# Shaping an antibody against a Tdi1 immunity protein

A tyrosine in a glycine-rich loop is the landmark of this site on a bacterial T6SS immunity protein containing a Tdi1 C-terminal domain. The binder is an antibody Fv with heavy (HC) and light (LC) chains. All structures and binding changes here are computed, with no measurement to confirm them.

Target: MDIIKELNESWGWAGLQALEVVGENDFGNLIIKDVQGRYWRLMPEECSCAVVASDRQALDVLSADQDFLQDWHMAGLTKIAREHCGPLTEGRKYCLKIPGVLGGEYKAENLASAPLHELIRLSGDVARQMQDLPDGAQVKLNVVD

Starting design: VH: QVQLQESGPGLVKPSETLSLTCTVSGFSHNFLVIHWVRQAPGKGLEWLGVILNNIVLGYNTPFTSRLTISVDTSKNQFSLKLSSVTAADTAVYYCARFNGFALDHWGQGTLVTVSS VL: EIVLTQSPDFQSVTPKEKVTITCRASQSILRFLHWYQQKPDQSPKLLIKHRGELVSGIPSRFSGSGSGTDFTLTINSLEAEDAATYYCQQSFSSPRTFGQGTKLEIK

Predicted starting complex, target first:
């Protein structure tokens, strides 16, 4: 599966024009360089994708920040995920069964693994559905299984 | 703009069931995550539970045997029932919308007093 | 259960002073720490999400920082309207929990 193609299909509506993935963690967080030289962070577990550095120099500063590194590595949660779900196999990443943006909790019972391309697509779909609608729009609450 | 409004009886007798509603309007998508939080007079905030649409995602541990959170999806009206109440359950009760990160919209709160 | 311990419980402060409130979690909660302000007889109001992300419309004198278990809310030039009780809250795991609160009063 072409990850750049999937990123652009699933997150292009948010303004992402992905050129290159320059980093990844075990939860499928990605650092993505766009065609304008900005760097985005995808967080599938939170269904978010946003610019975190305006250029490579800003990214280098961010990458040396200990608070960012602790947040990026997610070491404690990854340890719990490995214990609960087992080690990752090729192409798979840990994830939340119910994403944090929908109220899912960061605990063992809500952890799973899935193919990275599915996490990109599902997180983009949830994020797109959660965009604001025009004032006065009526929506029906879905029954969730 | 999301608006939440709690309503309930104000006064409940000990051993009875406290019953509240939270009416939610102004949301712009089909996922709605509602938390219930209470605050005893002069005390801090205590989390009670959370519901995503019609699925309860969790209750606070001391309340698991007494607390029921539900929704009428046709009315976008959430309900909280707390059984076997005592004076310790006297509090202002809030419903609040989770925006994916934190509780960004809160109702005005409704005081429930448990007294004979 | 993740316990959040705030410090101090109460502080009497002078306008234009820098005020610092701390929140310590009983285990790592990554960035999932949020700050709320509650004025008397009002509902809580979200100030800061994810330890340091200022919510739209909140004055820039408010800031947050921290990592893992130790978090700080800072008010960099206190104004009289900032007299309130401040709560930290974690969204990392169930049960969601709040700190016990920090009450700020103007001298």
């Amino acid at each position: 599966m072409d990850i750049i193609k999937e990123l652009n299909e699933s997150w292009g509506w948010a303004g992402l024009q992905a050129l290159e993935v320059v980093g990844e963690n075990d939860f499928g967080n990605l650092i993505i360089k766009d065609v304008q030289g900005r760097y985005w962070r995808l967080m599938p577990e939170e269904c978010s994708c946003a610019v975190v550095a305006s250029d490579r120099q800003a990214l280098d500063v961010l990458s040396a920040d200990q608070d960012f590194l602790q947040d990026w590595h997610m070491a404690g949660l990854t340890k719990i995920a490995r214990e609960h779900c087992g080690p990752l196999t090729e192409g798979r990443k840990y994830c939340l069964k119910i994403p944090g943006v929908l109220g899912g909790e960061y605990k063992a019972e809500n952890l799973a693994s899935a193919p990275l391309h599915e996490l990109i697509r599902l997180s983009g779909d949830v994020a797109r559905q959660m965009q604001d609608l025009p004032d006065g729009a009526q929506v029906k609450l879905n029954v969730v299984d | 703009q999301v608006q939440l409004q709690e309503s309930g009886p104000g006064l409940v007798k000990p051993s009875e069931t406290l019953s509240l509603t939270c009416t939610v309007s102004g949301f712009s998508h089909n996922f709605l995550v509602i938390h219930w939080v209470r605050q005893a007079p002069g005390k801090g905030l205590e989390w009670l539970g959370v519901i995503l649409n019609n699925i309860v995602l969790g209750y606070n541990t001391p309340f698991t045997s007494r607390l029921t959170i539900s929704v009428d999806t046709s009315k976008n009206q959430f309900s909280l029932k707390l059984s076997s109440v005592t004076a310790a359950d006297t509090a202002v009760y809030y419903c609040a919308r989770f925006n994916g990160f934190a509780l960004d919209h809160w109702g005005q709160g409704t005081l429930v007093t448990v007294s004979s | 259960e993740i316990v959040l311990t705030q410090s101090p419980d109460f502080q009497s402060v002078t306008p234009k002073e820098k005020v610092t409130i701390t929140c310590r979690a009983s285990q790592s909660i990554l960035r999932f720490l949020h700050w709320y302000q509650q004025k008397p007889d009002q509902s809580p109001k979200l100030l800061i999400k994810h330890r340091g992300e200022l919510v739209s419309g909140i004055p820039s004198r408010f800031s947050g920082s921290g990592s893992g278990t130790d978090f700080t809310l800072t008010i960099n030039s206190l104004e009289a309207e900032d007299a309130a009780t401040y709560y930290c809250q974690q969204s990392f795991s169930s049960p969601r929990t709040f700190g016990q609160g920090t009450k700020l009063e103007i001298k």

Numbering is sequential along each chain, not by an antibody scheme. Binder residues are marked HC or LC, and all others are the target's. Initially, LC Phe32 and LC Phe92 meet that tyrosine, Tyr106, while the HC covers Leu102, Met130 and the tail around Leu141. Each design modifies the current lead, the best so far.

## HC F31L and HC F98I

Is it true that HC F31L with HC F98I would leave binding unaffected? No, binding is predicted to drop.

HC Phe31 in CDR-H1 lies against Leu102, Gln129 and Met130, and HC Phe98 in CDR-H3 against Val101. With smaller aliphatic groups replacing both rings, the antibody cannot be placed reliably. Neither mutation can be singled out, and both are discarded.

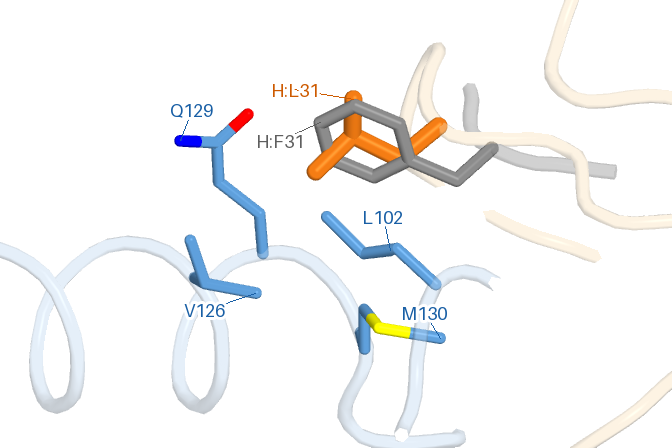
HC F31L, with the old side chain gray, the new one orange, and target Leu102, Val126, Gln129 and Met130 blue. In every panel, a dashed line is a polar contact in that particular model; a bond that most other predictions lack is treated as absent in the text.

## HC F101T

What does HC F101T do to complex formation? It is predicted to favour it, and this design becomes the current lead.

Neither the phenylalanine nor the smaller, polar threonine touches the target consistently from this CDR-H3 position, so the contacts do not explain the gain.

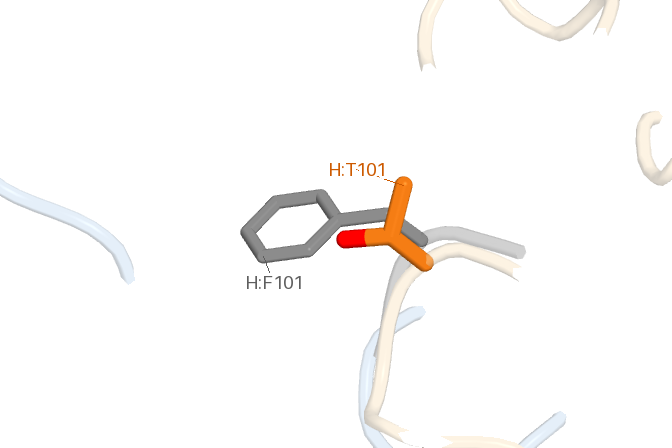
HC F101T, with no target residue near enough to draw.

## LC R51E

Does LC R51E reduce affinity for the target? Yes, predicted affinity falls.

LC Arg51 in CDR-L2 only grazes Asp71, and glutamate finds no lasting partner. A negative charge plausibly suits this acidic neighbour less than a positive one. The arginine stays.

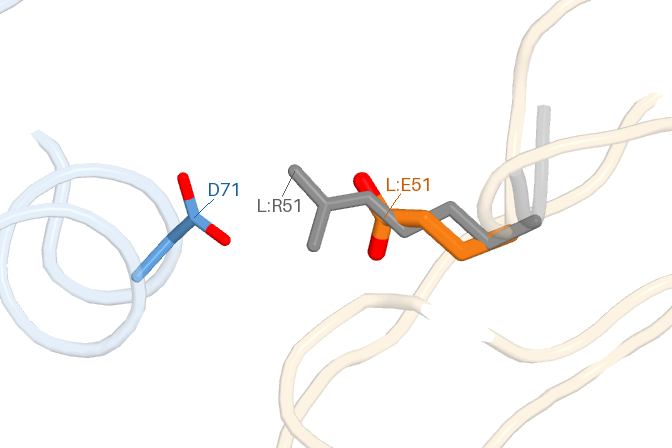
LC R51E beside target Asp71.

## HC H29F and LC R31L

Does the design with HC H29F and LC R31L hold the target more tightly? Seemingly not; its modelled grip loosens greatly.

HC His29 in CDR-H1 rests on Met130. LC Arg31 in CDR-L1 touches Met43 and forms a salt bridge with Asp71, despite the like-charged Arg41 nearby. The mutant has no dependable pose. Leucine cannot make a salt bridge, but either mutation could be responsible, and neither is kept.

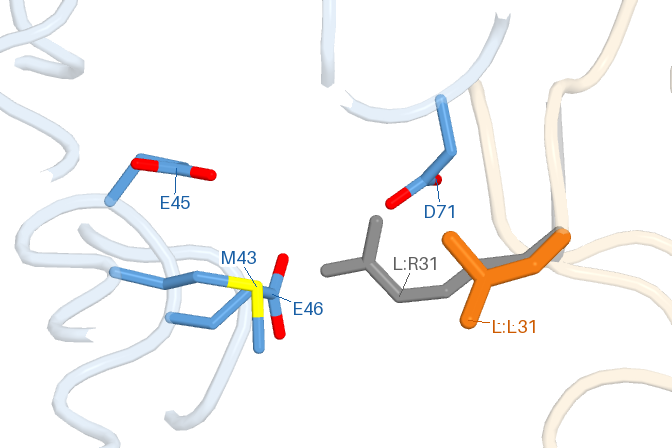
LC R31L laid onto the earlier pose, with target Met43, Glu45, Glu46 and Asp71.

## HC N54V

Does HC N54V retain, exceed or fall short of the current lead's binding? It is predicted to fall short.

Both asparagine and valine contact Val143 from CDR-H2, leaving the loss unexplained. Perhaps this loop prefers a polar residue without valine's branching next to the backbone. The asparagine stays.

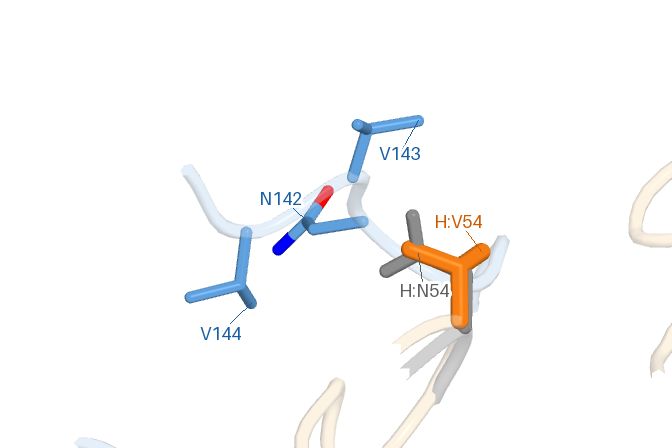
HC N54V with target Asn142, Val143 and Val144.

## HC F31L

Would HC F31L alone leave binding unaffected? No, computed binding drops sharply, and the mutation is rejected.

In the current lead, HC Phe31 touches Leu102, Gln129, Met130 and Val144. With leucine, no trustworthy pose emerges. Since leucine is also hydrophobic, the ring's breadth probably matters, letting it span the target's loop, helix and tail.

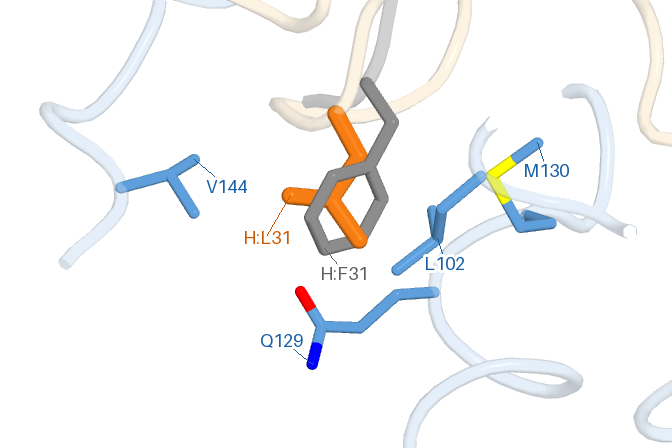
HC F31L with target Leu102, Gln129, Met130 and Val144.

## LC F92H

How does LC F92H affect complex formation? It is predicted to make little difference, so the current lead stands.

Either ring lies against Tyr106 from CDR-L3, and the hydrogen bond between the two backbones persists. That bond needs no particular side chain, which may explain the tolerance.

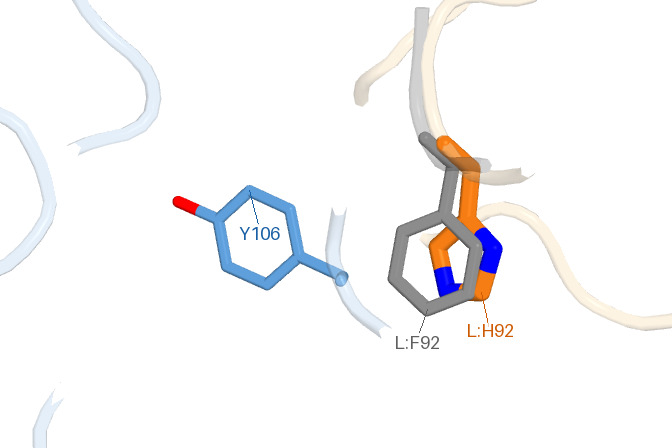
LC F92H beside target Tyr106.

## HC H29L

Does HC H29L lower affinity? Yes, it is expected to, and the histidine stays.

Leucine loses the Met130 contact and the binder shifts. A new hydrogen bond from HC Asn30 to Gln129 apparently fails to compensate. Histidine's flat, polar ring may help seat CDR-H1.

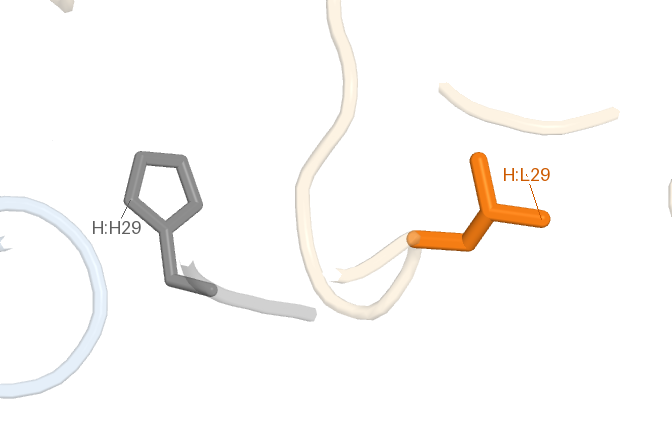
HC H29L, with the old binder laid onto the new pose and no target residue close enough to draw.

## HC S28T and LC F32L

Does the design with HC S28T and LC F32L grip more tightly? Seemingly yes, by a large predicted margin, and both mutations enter the current lead.

In CDR-H1, HC Thr28 keeps serine's packing and hydrogen bond to the Leu133 backbone, and it also touches and hydrogen-bonds to Asp132. In CDR-L1, LC Leu32 keeps Tyr106 but leaves Glu46. Elsewhere, LC Leu30 gains Tyr106, framework HC Phe78 reaches Leu141 and LC Ser67 meets Asp67, while LC Arg96 loses its salt bridge to Glu105. An added methyl and a slimmer side chain may let the chains settle better, though their contributions cannot be separated.

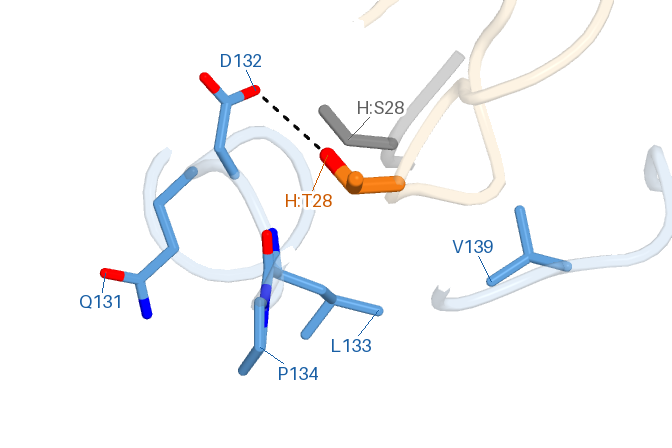
HC S28T with target Gln131, Asp132, Leu133, Pro134 and Val139.

## HC F27W and LC L30M

Does HC F27W with LC L30M match, exceed or trail the current lead? Its predicted binding trails, so neither is kept.

HC Phe27 in CDR-H1 sits on Val139 and Leu141, whereas tryptophan merely brushes Pro134 and Ala137. HC Thr28 and HC Asn30 lose packing too, although HC Phe98 gains Gly103. LC Met30 in CDR-L1 preserves the Tyr106 contact. Tryptophan's bulk is the likelier cause, but this design does not isolate it.

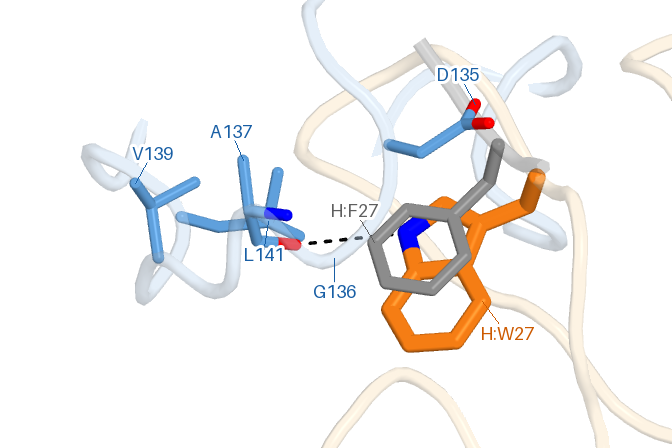
HC F27W with target Asp135, Gly136, Ala137, Val139 and Leu141.

## HC F98Q

Is it true that HC F98Q would leave binding unchanged? No, binding is predicted to rise, giving a new current lead.

Glutamine trades the ring's contact with Val101 for a hydrogen bond to the Gly100 backbone. Glycine leaves its backbone accessible, which probably suits an amide partner. HC Thr101 now touches Gly100, HC Asn30 reaches Val139, and LC Arg51 hydrogen-bonds to the Asp67 backbone.

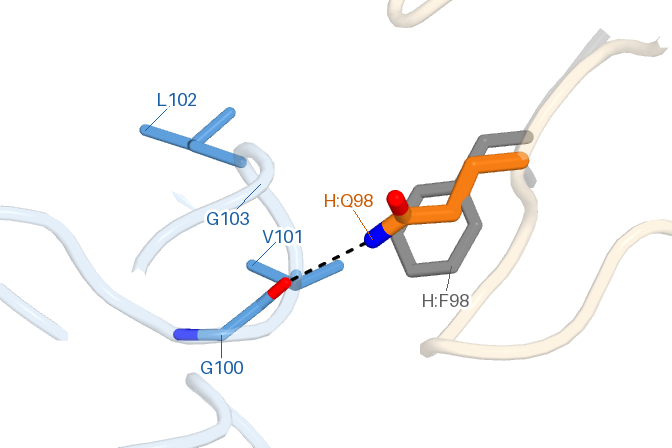
HC F98Q with target Gly100, Val101, Leu102 and Gly103.

## HC N53L

What happens to complex formation with HC N53L? It is predicted to be essentially unaffected, and the mutation is not adopted.

HC Asn53 in CDR-H2 hydrogen-bonds to the Asn142 backbone and touches Asn142 and Val144. Leucine keeps only Val144, while HC Asn54 and HC Asn30 also lose tail contacts. Hydrophobic packing may offset these losses.

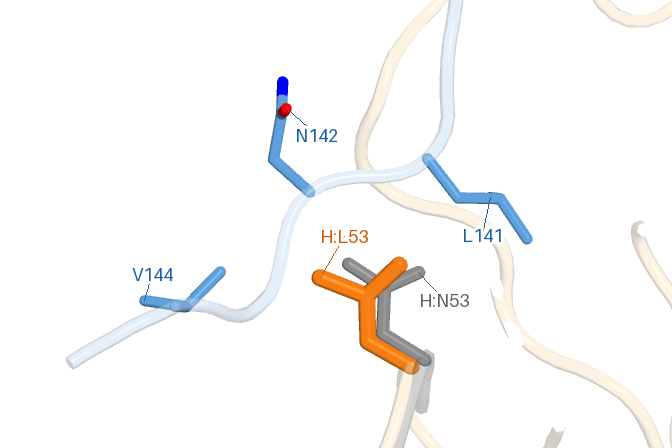
HC N53L with target Leu141, Asn142 and Val144.

## HC N30K

Does HC N30K reduce affinity? No, computed affinity stays about level, and the current lead stands.

In CDR-H1, lysine keeps asparagine's contact with Asn142 but loses Val139, suggesting that the latter contact contributes little.

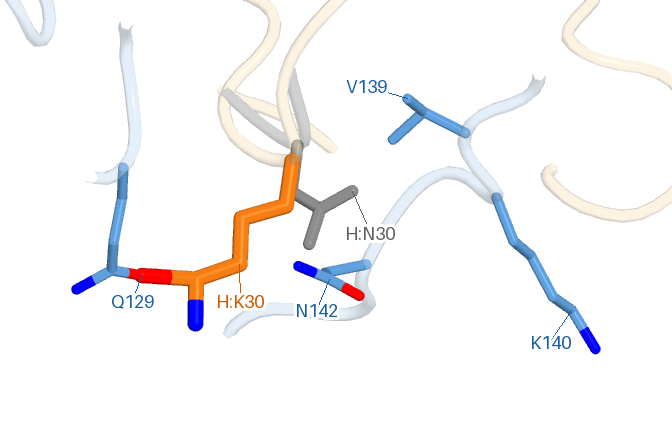
HC N30K with target Gln129, Val139, Lys140 and Asn142.

## HC N30K and HC N54D

Does pairing HC N30K with HC N54D tighten the hold? Seemingly not; the modelled grip stays similar, and neither is kept.

Lysine now only skims the target. Aspartate grazes Val143 and lacks asparagine's hydrogen bond to the Val144 backbone, and HC Ile55 leaves Val144. The contacts do not explain why these losses are tolerated.

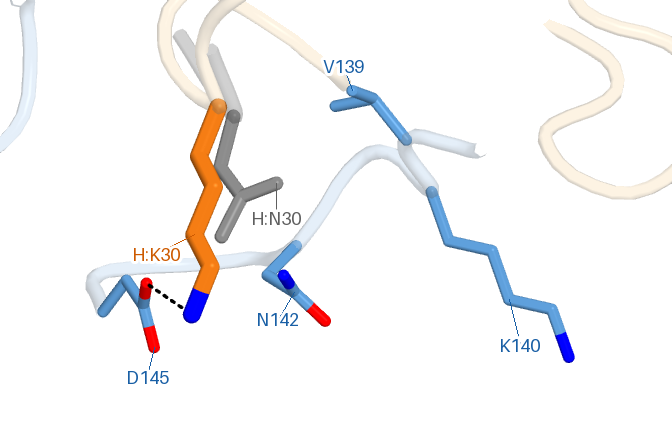
HC N30K in the paired design, with target Val139, Lys140, Asn142 and Asp145.

## HC F27M and HC Q98T

Does HC F27M with HC Q98T retain, exceed or fall short of the current lead's binding? It is expected to fall short, and both are dropped.

HC Met27 still covers Val139 and Leu141, but HC Thr98 loses the Gly100 hydrogen bond. Threonine may be too short to reach, although a cost from methionine cannot be excluded.

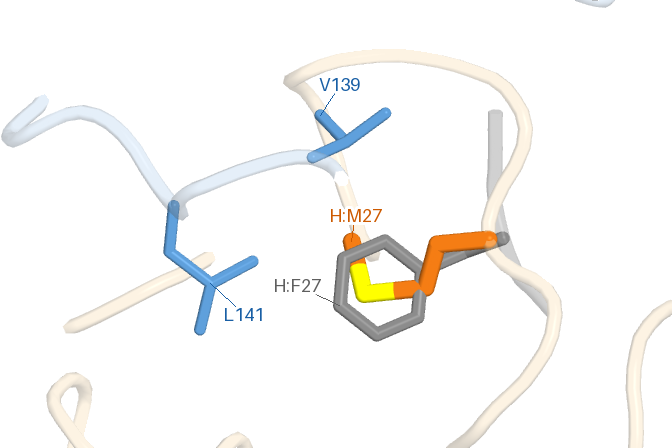
HC F27M with target Val139 and Leu141.

## LC L30M

Would LC L30M alone leave binding unaffected? Yes, predicted binding is essentially unchanged, so the leucine stays.

Methionine keeps Met74 and Tyr106 and adds Leu77, while HC Asn30 loses Val139. This tolerance points toward HC F27W as the liability in the earlier pair, though the current lead has changed since.

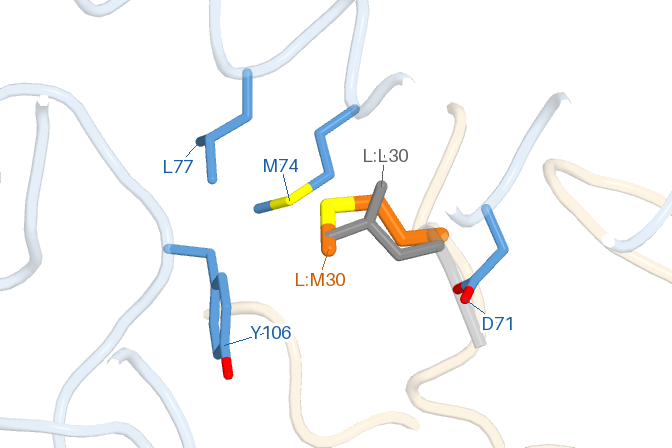
LC L30M with target Asp71, Met74, Leu77 and Tyr106.

## HC S28T, HC F98Q, HC F101T and LC F32L together

The best design carries these four mutations. It has a confidently modelled interface and is predicted to bind far better than the start.

Final design: VH: QVQLQESGPGLVKPSETLSLTCTVSGFTHNFLVIHWVRQAPGKGLEWLGVILNNIVLGYNTPFTSRLTISVDTSKNQFSLKLSSVTAADTAVYYCARQNGTALDHWGQGTLVTVSS VL: EIVLTQSPDFQSVTPKEKVTITCRASQSILRLLHWYQQKPDQSPKLLIKHRGELVSGIPSRFSGSGSGTDFTLTINSLEAEDAATYYCQQSFSSPRTFGQGTKLEIK

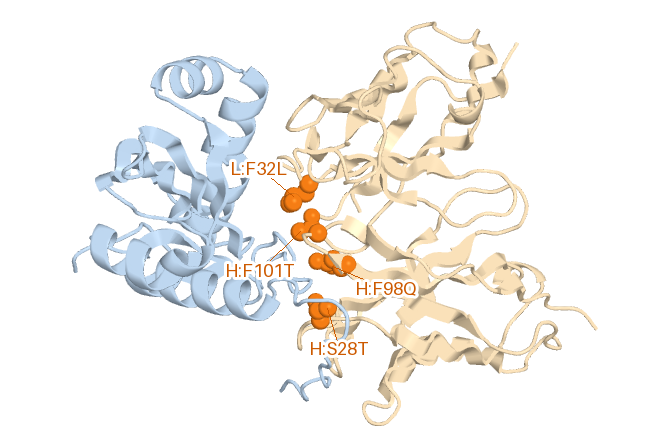
The final complex, with the target pale blue, the binder pale orange and the mutated side chains as orange spheres.

## What this target wants

The predictions favour rings in CDR-H1: HC Phe31 across Leu102 and Met130, HC His29 on Met130, and probably HC Phe27 on Val139 and Leu141. Near Gly100 they favour polar residues, HC Gln98 and HC Thr101. HC Thr28 and LC Leu32 are favoured as a pair. Tyr106 accepts leucine or methionine at LC 30 and phenylalanine or histidine at LC 92, while the acidic helix bearing Asp67 and Asp71 appears to suit LC Arg51 and probably LC Arg31.

They argue against leucine at HC 29 or HC 31, valine at HC 54, glutamate at LC 51 and, less certainly, tryptophan at HC 27 or threonine at HC 98.